Q: The target is a peptidase S9A N-terminal domain-containing protein from Verrucomicrobiota.

Target sequence: MNLRFLLPAIAFASIGFGPLLPSARATSNYAYQPGEYVVIVDGQSPDGHYAIAAHGEGELGDDNFHLYLMDAQTNRKIGPLEEVSETLDTGADAFYAHWSADSRQVSITYRADRHVAVMIRYRIANGRAYRLSGPTRVAGLPGR

Starting minibinder: QLILKLKSMKYPNYLIVLEVKSLKTGKPPIFFRVDASEVEKVIEAYEKAGYRVEIDIFPVFIQ

Computed backbone of the complex, before any changes:
Amino acid sequence: MNLRFLLPAIAFASIGFGPLLPSARATSNYAYQPGEYVVIVDGQSPDGHYAIAAHGEGELGDDNFHLYLMDAQTNRKIGPLEEVSETLDTGADAFYAHWSADSRQVSITYRADRHVAVMIRYRIANGRAYRLSGPTRVAGLPGR
Amino acid sequence: QLILKLKSMKYPNYLIVLEVKSLKTGKPPIFFRVDASEVEKVIEAYEKAGYRVEIDIFPVFIQ
Repeated sequence: MNLRFLLPAIAFASIGFGPLLPSARATSNYAYQPGEYVVIVDGQSPDGHYAIAAHGEGELGDDNFHLYLMDAQTNRKIGPLEEVSETLDTGADAFYAHWSADSRQVSITYRADRHVAVMIRYRIANGRAYRLSGPTRVAGLPGR
Repeated sequence: QLILKLKSMKYPNYLIVLEVKSLKTGKPPIFFRVDASEVEKVIEAYEKAGYRVEIDIFPVFIQ
């Protein structure tokens, strides 16, 4: 007698969401719709000019996966953050932004491996993102 | 009141994800997306069944 409902568990794996202790949790993958760019955790800049969004292709979101700098005033993609690569996860919920108060710098924390979290810092200038440092290993993803 | 909050938000598109946790120990939380028109109904159903529900909202850009 198989009365288990596996659909909720399958949907959970498809949507995925980072754990409080990210190195110990399952991979967070997301099947993006065409043209769907999902803002990462805390991805909106304080001044409202920019956002960081995730997008990939395929059923796991891992084909051509990138984070992107977005123009939040025109709702258009500016360009990929090429240095954010070799990510464990593809779901936007697995990427954490921290903006400076003046919206000129943003750090991004994400898992490079099941047990390794890293942070990359960017400066936003001339409508572009320039890496300042990283990826540098950190203790873990920010908590909820 | 949640529908009013969503309508007042800046972006036209959102991904809404519910985190459903048992109030009892031993079970991992369940995450799933839900349409904005269904959010209150789904939350109410789970809360009546004894679960704790948290909401995460992610703005979406359409290109």

A: All the structures and binding effects discussed here are predicted, not measured.

Q: How does the binder variant p.Phe31Leu/p.Ile62Arg compare with the starting design in affinity?

A: It is predicted to outperform it by far, and becomes the incumbent, the design that further substitutions build on. In the binder's second strand, Phe31 only grazes target Ala11, whereas Leu31 rests against target Ser28 in a shifted pose. In the third strand, the loosely engaged Ile62 gives way to an arginine that hydrogen-bonds to target Gln33 and forms a salt bridge with Glu36. That charge pairing plausibly helps, though either substitution could drive the gain.

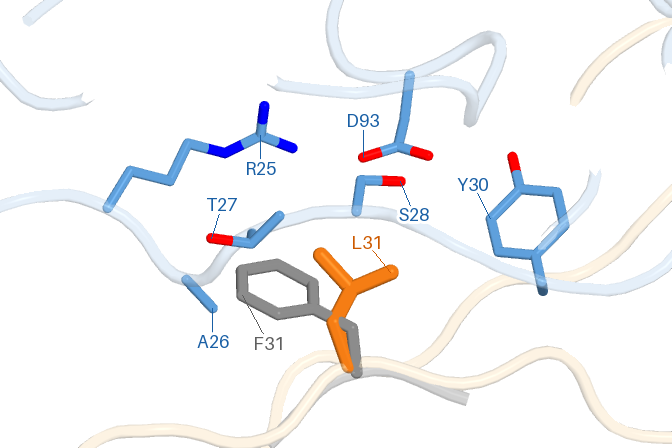
The p.Phe31Leu site, with the old side chain in gray, the new one in orange, and target residues including Ser28, Tyr30 and Asp93 in blue. These views use one predicted model apiece and draw its polar contacts as dashes; some don't hold up in repeat predictions, and the text doesn't count them.

Q: True or false: p.Asp56Ile/p.Arg62His would boost the incumbent's affinity.

A: False; predicted affinity drops sharply. Both third-strand positions give up salt bridges. Binder Asp56 pairs with target Arg4, while isoleucine lies against target Pro8 instead. Binder His62, shorter than arginine and mostly uncharged, loses the bond to target Gln33 and merely brushes Glu36.

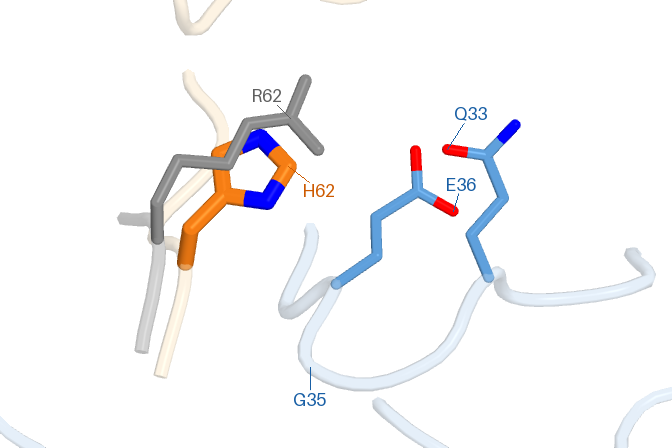
The p.Arg62His site with target Gln33, Gly35 and Glu36.

Q: How does p.Ile55Phe/p.Ile57Ser fare against the incumbent?

A: It fares far worse, with no reliable binding arrangement predicted. The original third-strand isoleucines make backbone hydrogen bonds to target Phe5 and Leu3, respectively. Isoleucine favors strand geometry, so a bulky ring and a small polar side chain together may unsettle this pairing.

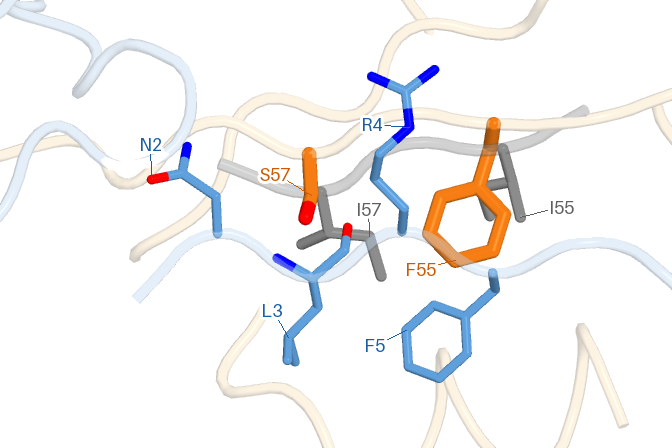
The p.Ile55Phe/p.Ile57Ser variant laid onto the incumbent's pose, with target Leu3, Arg4 and Phe5.

Q: How does p.Tyr11Val/p.Phe61Ala compare in affinity?

A: It is predicted to fall far short, and its placement is uncertain. Binder Tyr11, in a loop, has no consistent target contact, but third-strand Phe61 nestles against target Ala51, Met70 and Ala72. Alanine would leave that nonpolar patch largely uncovered, which seems the likelier cause.

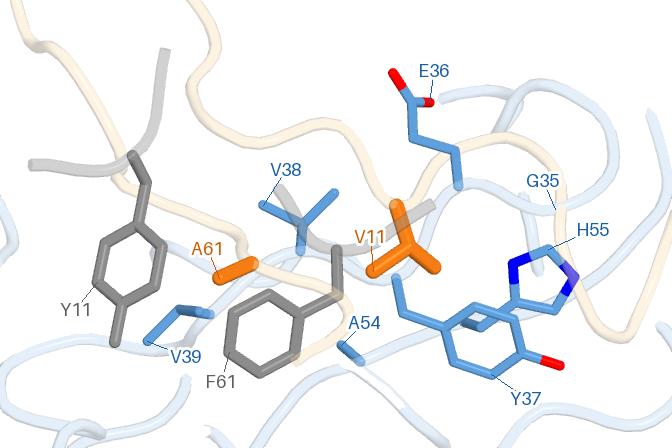
The p.Tyr11Val/p.Phe61Ala variant laid onto the incumbent's pose, with target Tyr37, Val38 and Val39.

Q: True or false: p.Leu15Phe/p.Leu23Phe would raise affinity.

A: False; computed affinity falls steeply. Leu15, in the binder's first strand, sits against target Tyr30 and Val38, and phenylalanine loses that contact as the pose moves. The ring may be too bulky there. Binder loop position 23 has no lasting contact with either side chain.

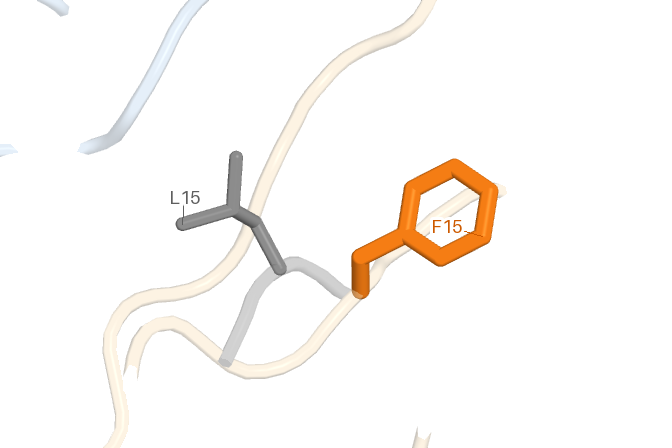
The p.Leu15Phe site, with no target residue near enough to be drawn.

Q: How does p.Lys5Leu/p.Val17Leu fare?

A: Much worse, by prediction. In the binder's first helix, position 5 goes from no regular contact to skimming target Pro8. First-strand Val17 leans on target Tyr30, but leucine does not in the altered pose. Valine's compact, strand-favoring shape may suit this spot better.

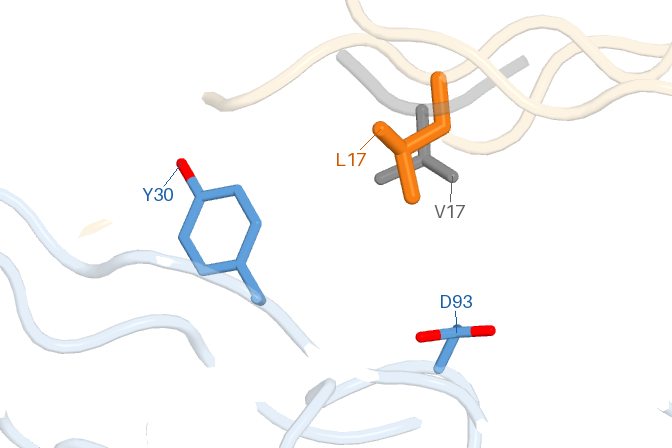
The p.Val17Leu site with target Tyr30 and Asp93.

Q: Where does p.Arg33His/p.Phe58Asn stand relative to the incumbent?

A: It falls far short in the prediction, with no dependable pose. Second-strand Arg33 lies along target Tyr30, bonds to the Ala31 backbone and pairs with Glu36. Third-strand Phe58 covers a patch including target Val38, Ile40 and Val41. Histidine probably lacks the reach and charge for the first job, and asparagine the nonpolar surface for the second.

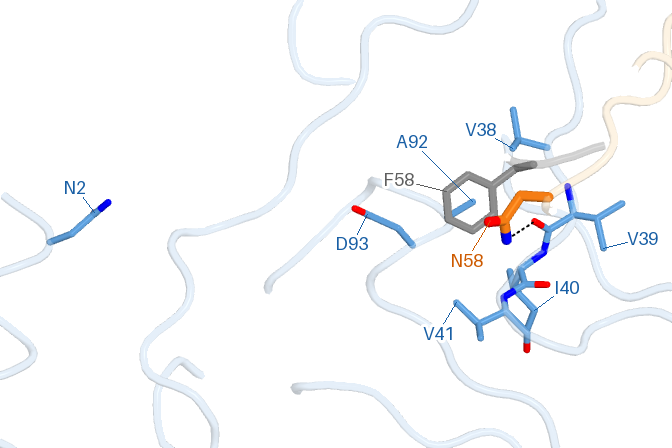
The p.Phe58Asn site with target Val38, Ile40, Val41 and Asp93.

Q: True or false: p.Lys5Gln/p.Glu19Ala would strengthen binding.

A: False; binding is expected to weaken greatly. Binder helix position 5 stays disengaged, and first-strand Glu19 loses only a glancing touch with target Arg25 and Ala26. The pose moves and binder Val17, Leu31 and Arg33 lose contacts, but the local changes do not explain why.

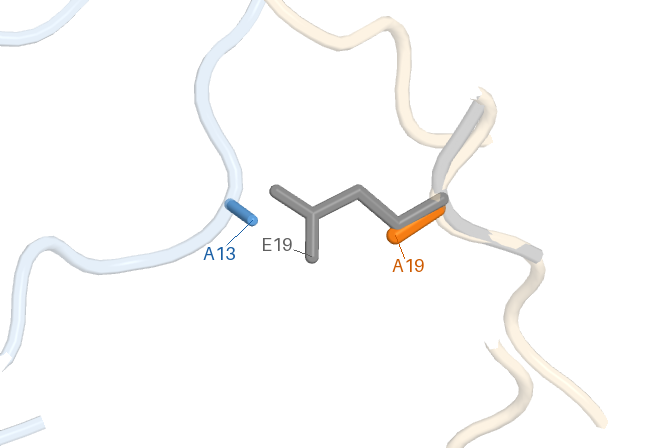
The p.Glu19Ala site with target Ala13.

Q: Briefly, how does p.Tyr11Ser/p.Pro59Met fare?

A: It is modelled as far worse. Binder loop position 11 still has no stable partner. In the third strand, Met59 keeps proline's backbone hydrogen bond to target Val39 but trades target Met1 and Asn2 for Gln44. The shifted pose also brings binder Asp56 near target Asp93, where like charges may repel.

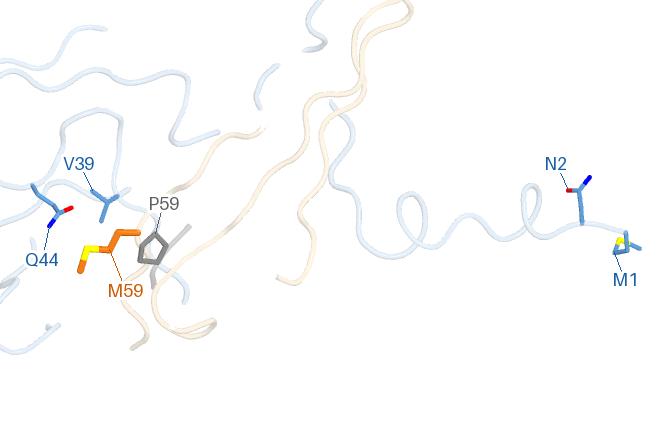
The p.Pro59Met site with target Met1, Asn2, Val39 and Gln44.

Q: How does p.Lys5Asp/p.Leu31Gln compare with the incumbent?

A: Its predicted affinity is far lower. Binder position 5 makes no regular contact with either charge. Binder Leu31 rests on target Ser28, whereas glutamine only skims Ser28 and Asp93 as the pose changes. A polar side chain may settle poorly there, though the charge reversal in the helix could also matter.

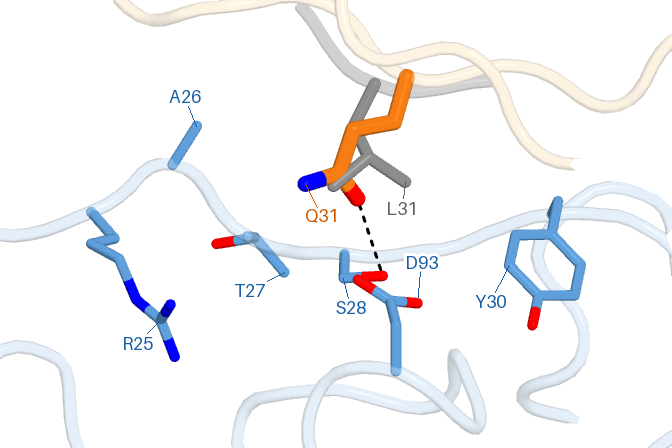
The p.Leu31Gln site with target Ser28, Tyr30 and Asp93.

Q: True or false: p.Lys7Leu/p.Pro12Asp would boost affinity.

A: True, predicted affinity goes up, and this becomes the incumbent, retaining Leu31 and Arg62. In the binder's first helix, Lys7 has no stable partner, while Leu7 meets target Leu3. Binder loop position 12 stays off the interface. Elsewhere, binder Arg52 gains contact with target Ala9, and binder Ile55 with target Leu7. Better nonpolar coverage of the target's N-terminal stretch may be the reason, but neither substitution is tested alone.

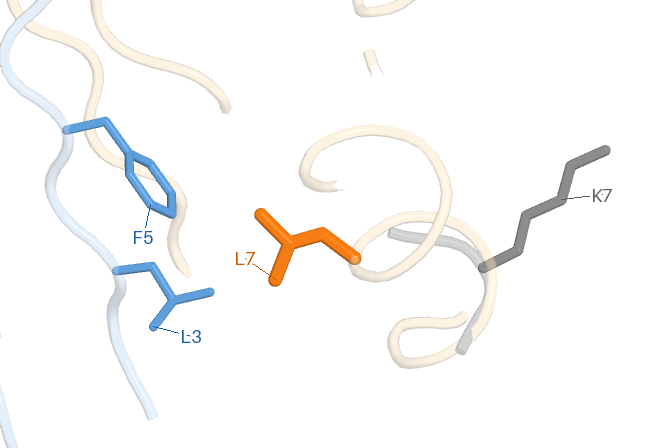
The p.Lys7Leu site with target Leu3 and Phe5.

Q: How does p.Leu15Met/p.Ile55Thr fare against this new incumbent?

A: Far worse, the prediction says. Binder Met15 preserves leucine's contacts with target Tyr30 and Val38. Binder Thr55, however, loses isoleucine's backbone bond to target Phe5 and its packing against Phe5 and Leu7, and the pose moves. Threonine is similarly branched but probably too polar for those neighbors.

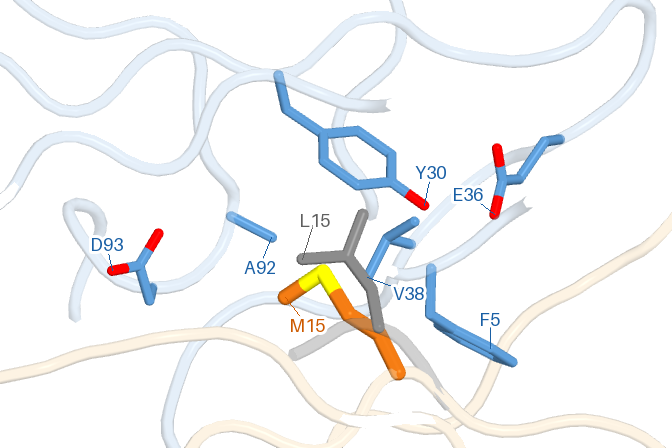
The p.Leu15Met site with target residues including Phe5, Tyr30 and Val38.

Q: How does p.Leu15Met/p.Asp56Leu compare in affinity?

A: It is predicted to fall far short. Binder Met15 again keeps its partners. Binder Asp56 forms salt bridges with target Arg4 and Arg144, while leucine hardly reaches Arg144 in a shifted pose. Together with the earlier isoleucine round, this suggests that the position needs its negative charge.

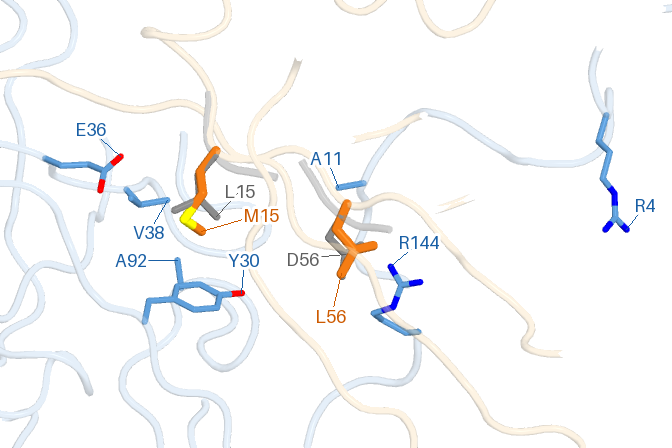
The p.Leu15Met/p.Asp56Leu sites with target Arg4, Tyr30, Val38 and Arg144.

Q: True or false: p.Leu4Ile/p.Leu15Met would improve binding.

A: False; modelled affinity goes down. Position 4, in the binder's first helix, has no consistent contact before or after, and Met15 still meets target Tyr30 and Val38. Binder Ile43, Arg52 and Ile55 lose packing along the target's N-terminal stretch, for no evident local reason. The milder decline hints that Thr55 and Leu56 add to the damage in the previous two rounds.

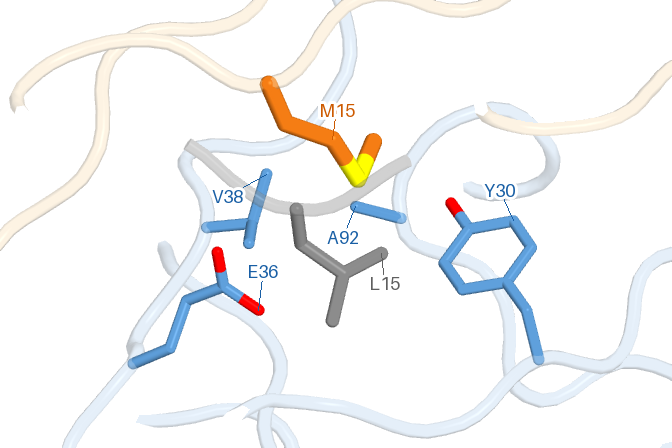
The p.Leu15Met site with target Tyr30, Glu36, Val38 and Ala92.

Q: How does p.Glu19Ser/p.Glu54Lys fare?

A: It is predicted to fare worse. In this incumbent, binder Glu19 hydrogen-bonds to the backbone of target Ala26, a link that serine loses, perhaps for lack of reach. The charge reversal at third-strand position 54 swaps contact with target Leu6 for Pro8. The pose also shifts, costing binder Leu31 much of its packing.

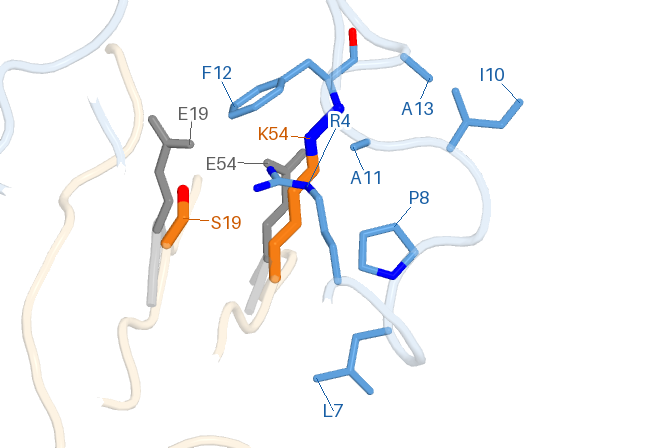
The p.Glu19Ser/p.Glu54Lys sites with target residues including Arg4, Leu7 and Pro8.

Q: Where does p.Glu47Asp/p.Phe61Tyr stand in affinity?

A: Far below the incumbent, as computed. In the binder's second helix, shortening Glu47 removes a faint touch with target Leu7 and Pro8. Binder Tyr61 keeps all of phenylalanine's contacts, although binder Leu31 and Ile43 lose packing. Burying a hydroxyl in a largely nonpolar patch may be costly, but the local contacts do not account for so large a drop.

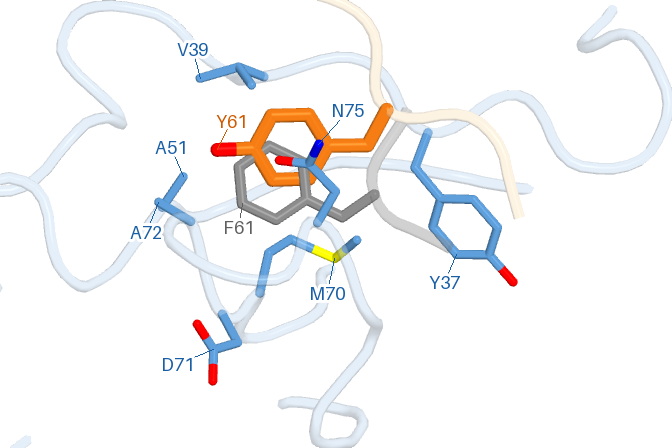
The p.Phe61Tyr site with target Val39, Ala51, Met70, Ala72 and Asn75.

Q: True or false: p.Glu47Met/p.Arg62Asn would increase affinity.

A: False; expected affinity drops a long way. Binder position 47 remains at the fringe of the interface. Binder Asn62 loses arginine's hydrogen bond to target Gln33 and salt bridge with Glu36, and the pose changes. Like isoleucine and histidine, asparagine seems to lack the length and charge this site favors.

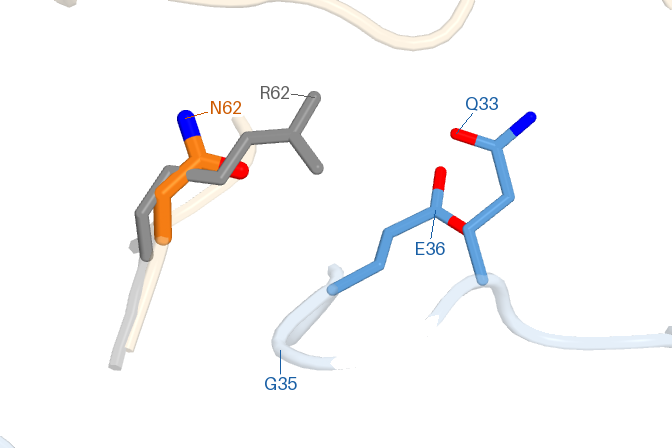
The p.Arg62Asn site with target Gln33, Gly35 and Glu36.

Q: How does p.Lys10Tyr/p.Leu31Met fare?

A: Worse, according to the prediction. Position 10, in the binder's first helix, has no regular partner either way. Binder Leu31 now fits against target Ala26, Ser28, Tyr30 and Asp93, of which methionine retains only Asp93. Leucine's branched shape may therefore matter as well as its nonpolar character.

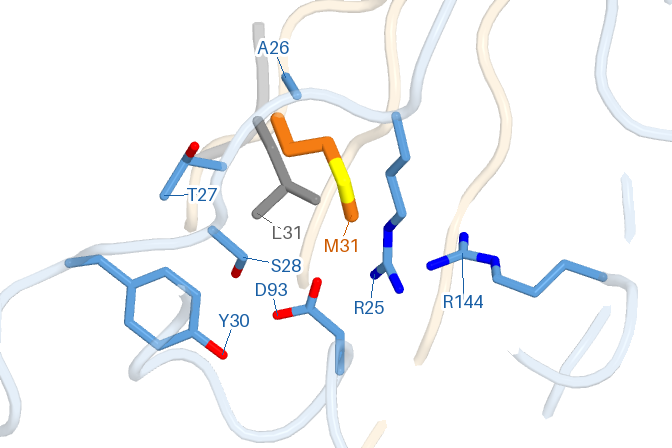
The p.Leu31Met site with target Ala26, Ser28, Tyr30 and Asp93.

Q: How does p.Arg52Glu/p.Pro59Asp compare with the incumbent?

A: It is predicted to fall far short, with no trustworthy placement on the target. In the binder's third strand, Arg52 lies against target Ala9, while Pro59 contacts target Asn2 and Val39. A carboxylate beside that valine may be unfavorable, though its effect cannot be separated from the charge reversal at 52.

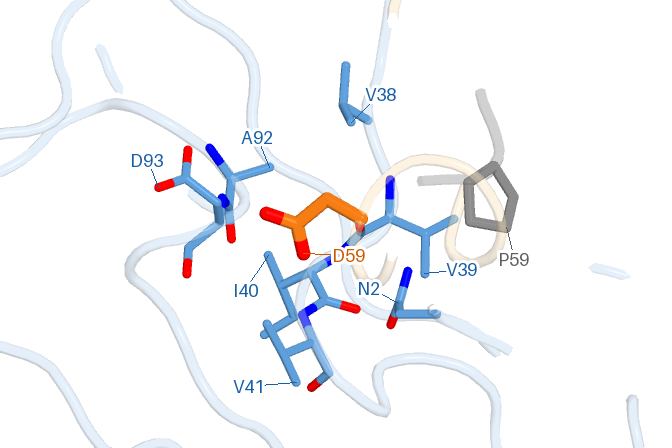
The p.Pro59Asp site laid onto the incumbent's pose, with target Asn2, Val39 and Asp93.

Q: Which design comes out best overall?

A: The one carrying p.Lys7Leu/p.Pro12Asp/p.Phe31Leu/p.Ile62Arg. It is predicted to bind far better than the starting design, and its interface is modelled with confidence.

Final sequence: QLILKLLSMKYDNYLIVLEVKSLKTGKPPILFRVDASEVEKVIEAYEKAGYRVEIDIFPVFRQ

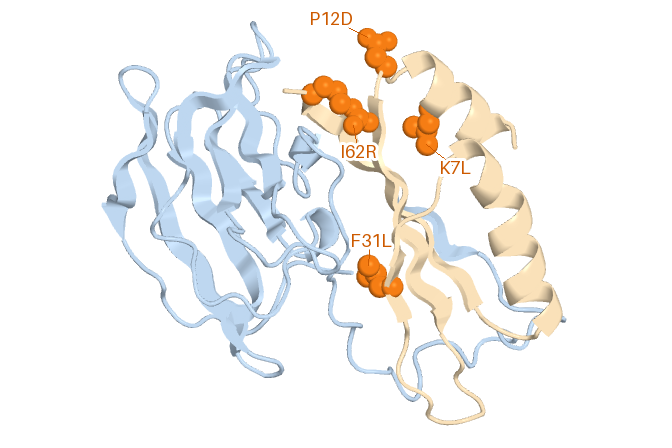
The whole final complex, with the target in pale blue, the binder in pale orange and the side chains that differ from the start as orange spheres.

Q: What does this target want from a binder?

A: The predictions favor a long third strand that pairs its backbone with target Phe5 and Leu3, then with Val39 and Tyr37. Along it, they favor nonpolar side chains at binder Ile55, Phe58, Pro59 and Phe61, an acid at 56 facing target Arg4 and Arg144, and arginine at 62 reaching target Gln33 and Glu36.

Beside that strand, they favor branched nonpolar side chains at binder 15, 17 and 31 around target Tyr30, with binder Arg33 also pairing with target Glu36, and binder Leu7 covering target Leu3.

They disfavor removing the salt bridges, putting polar groups on the nonpolar patches, and even modest changes of shape near target Tyr30. Because the substitutions all come in pairs, each single-position preference remains an inference.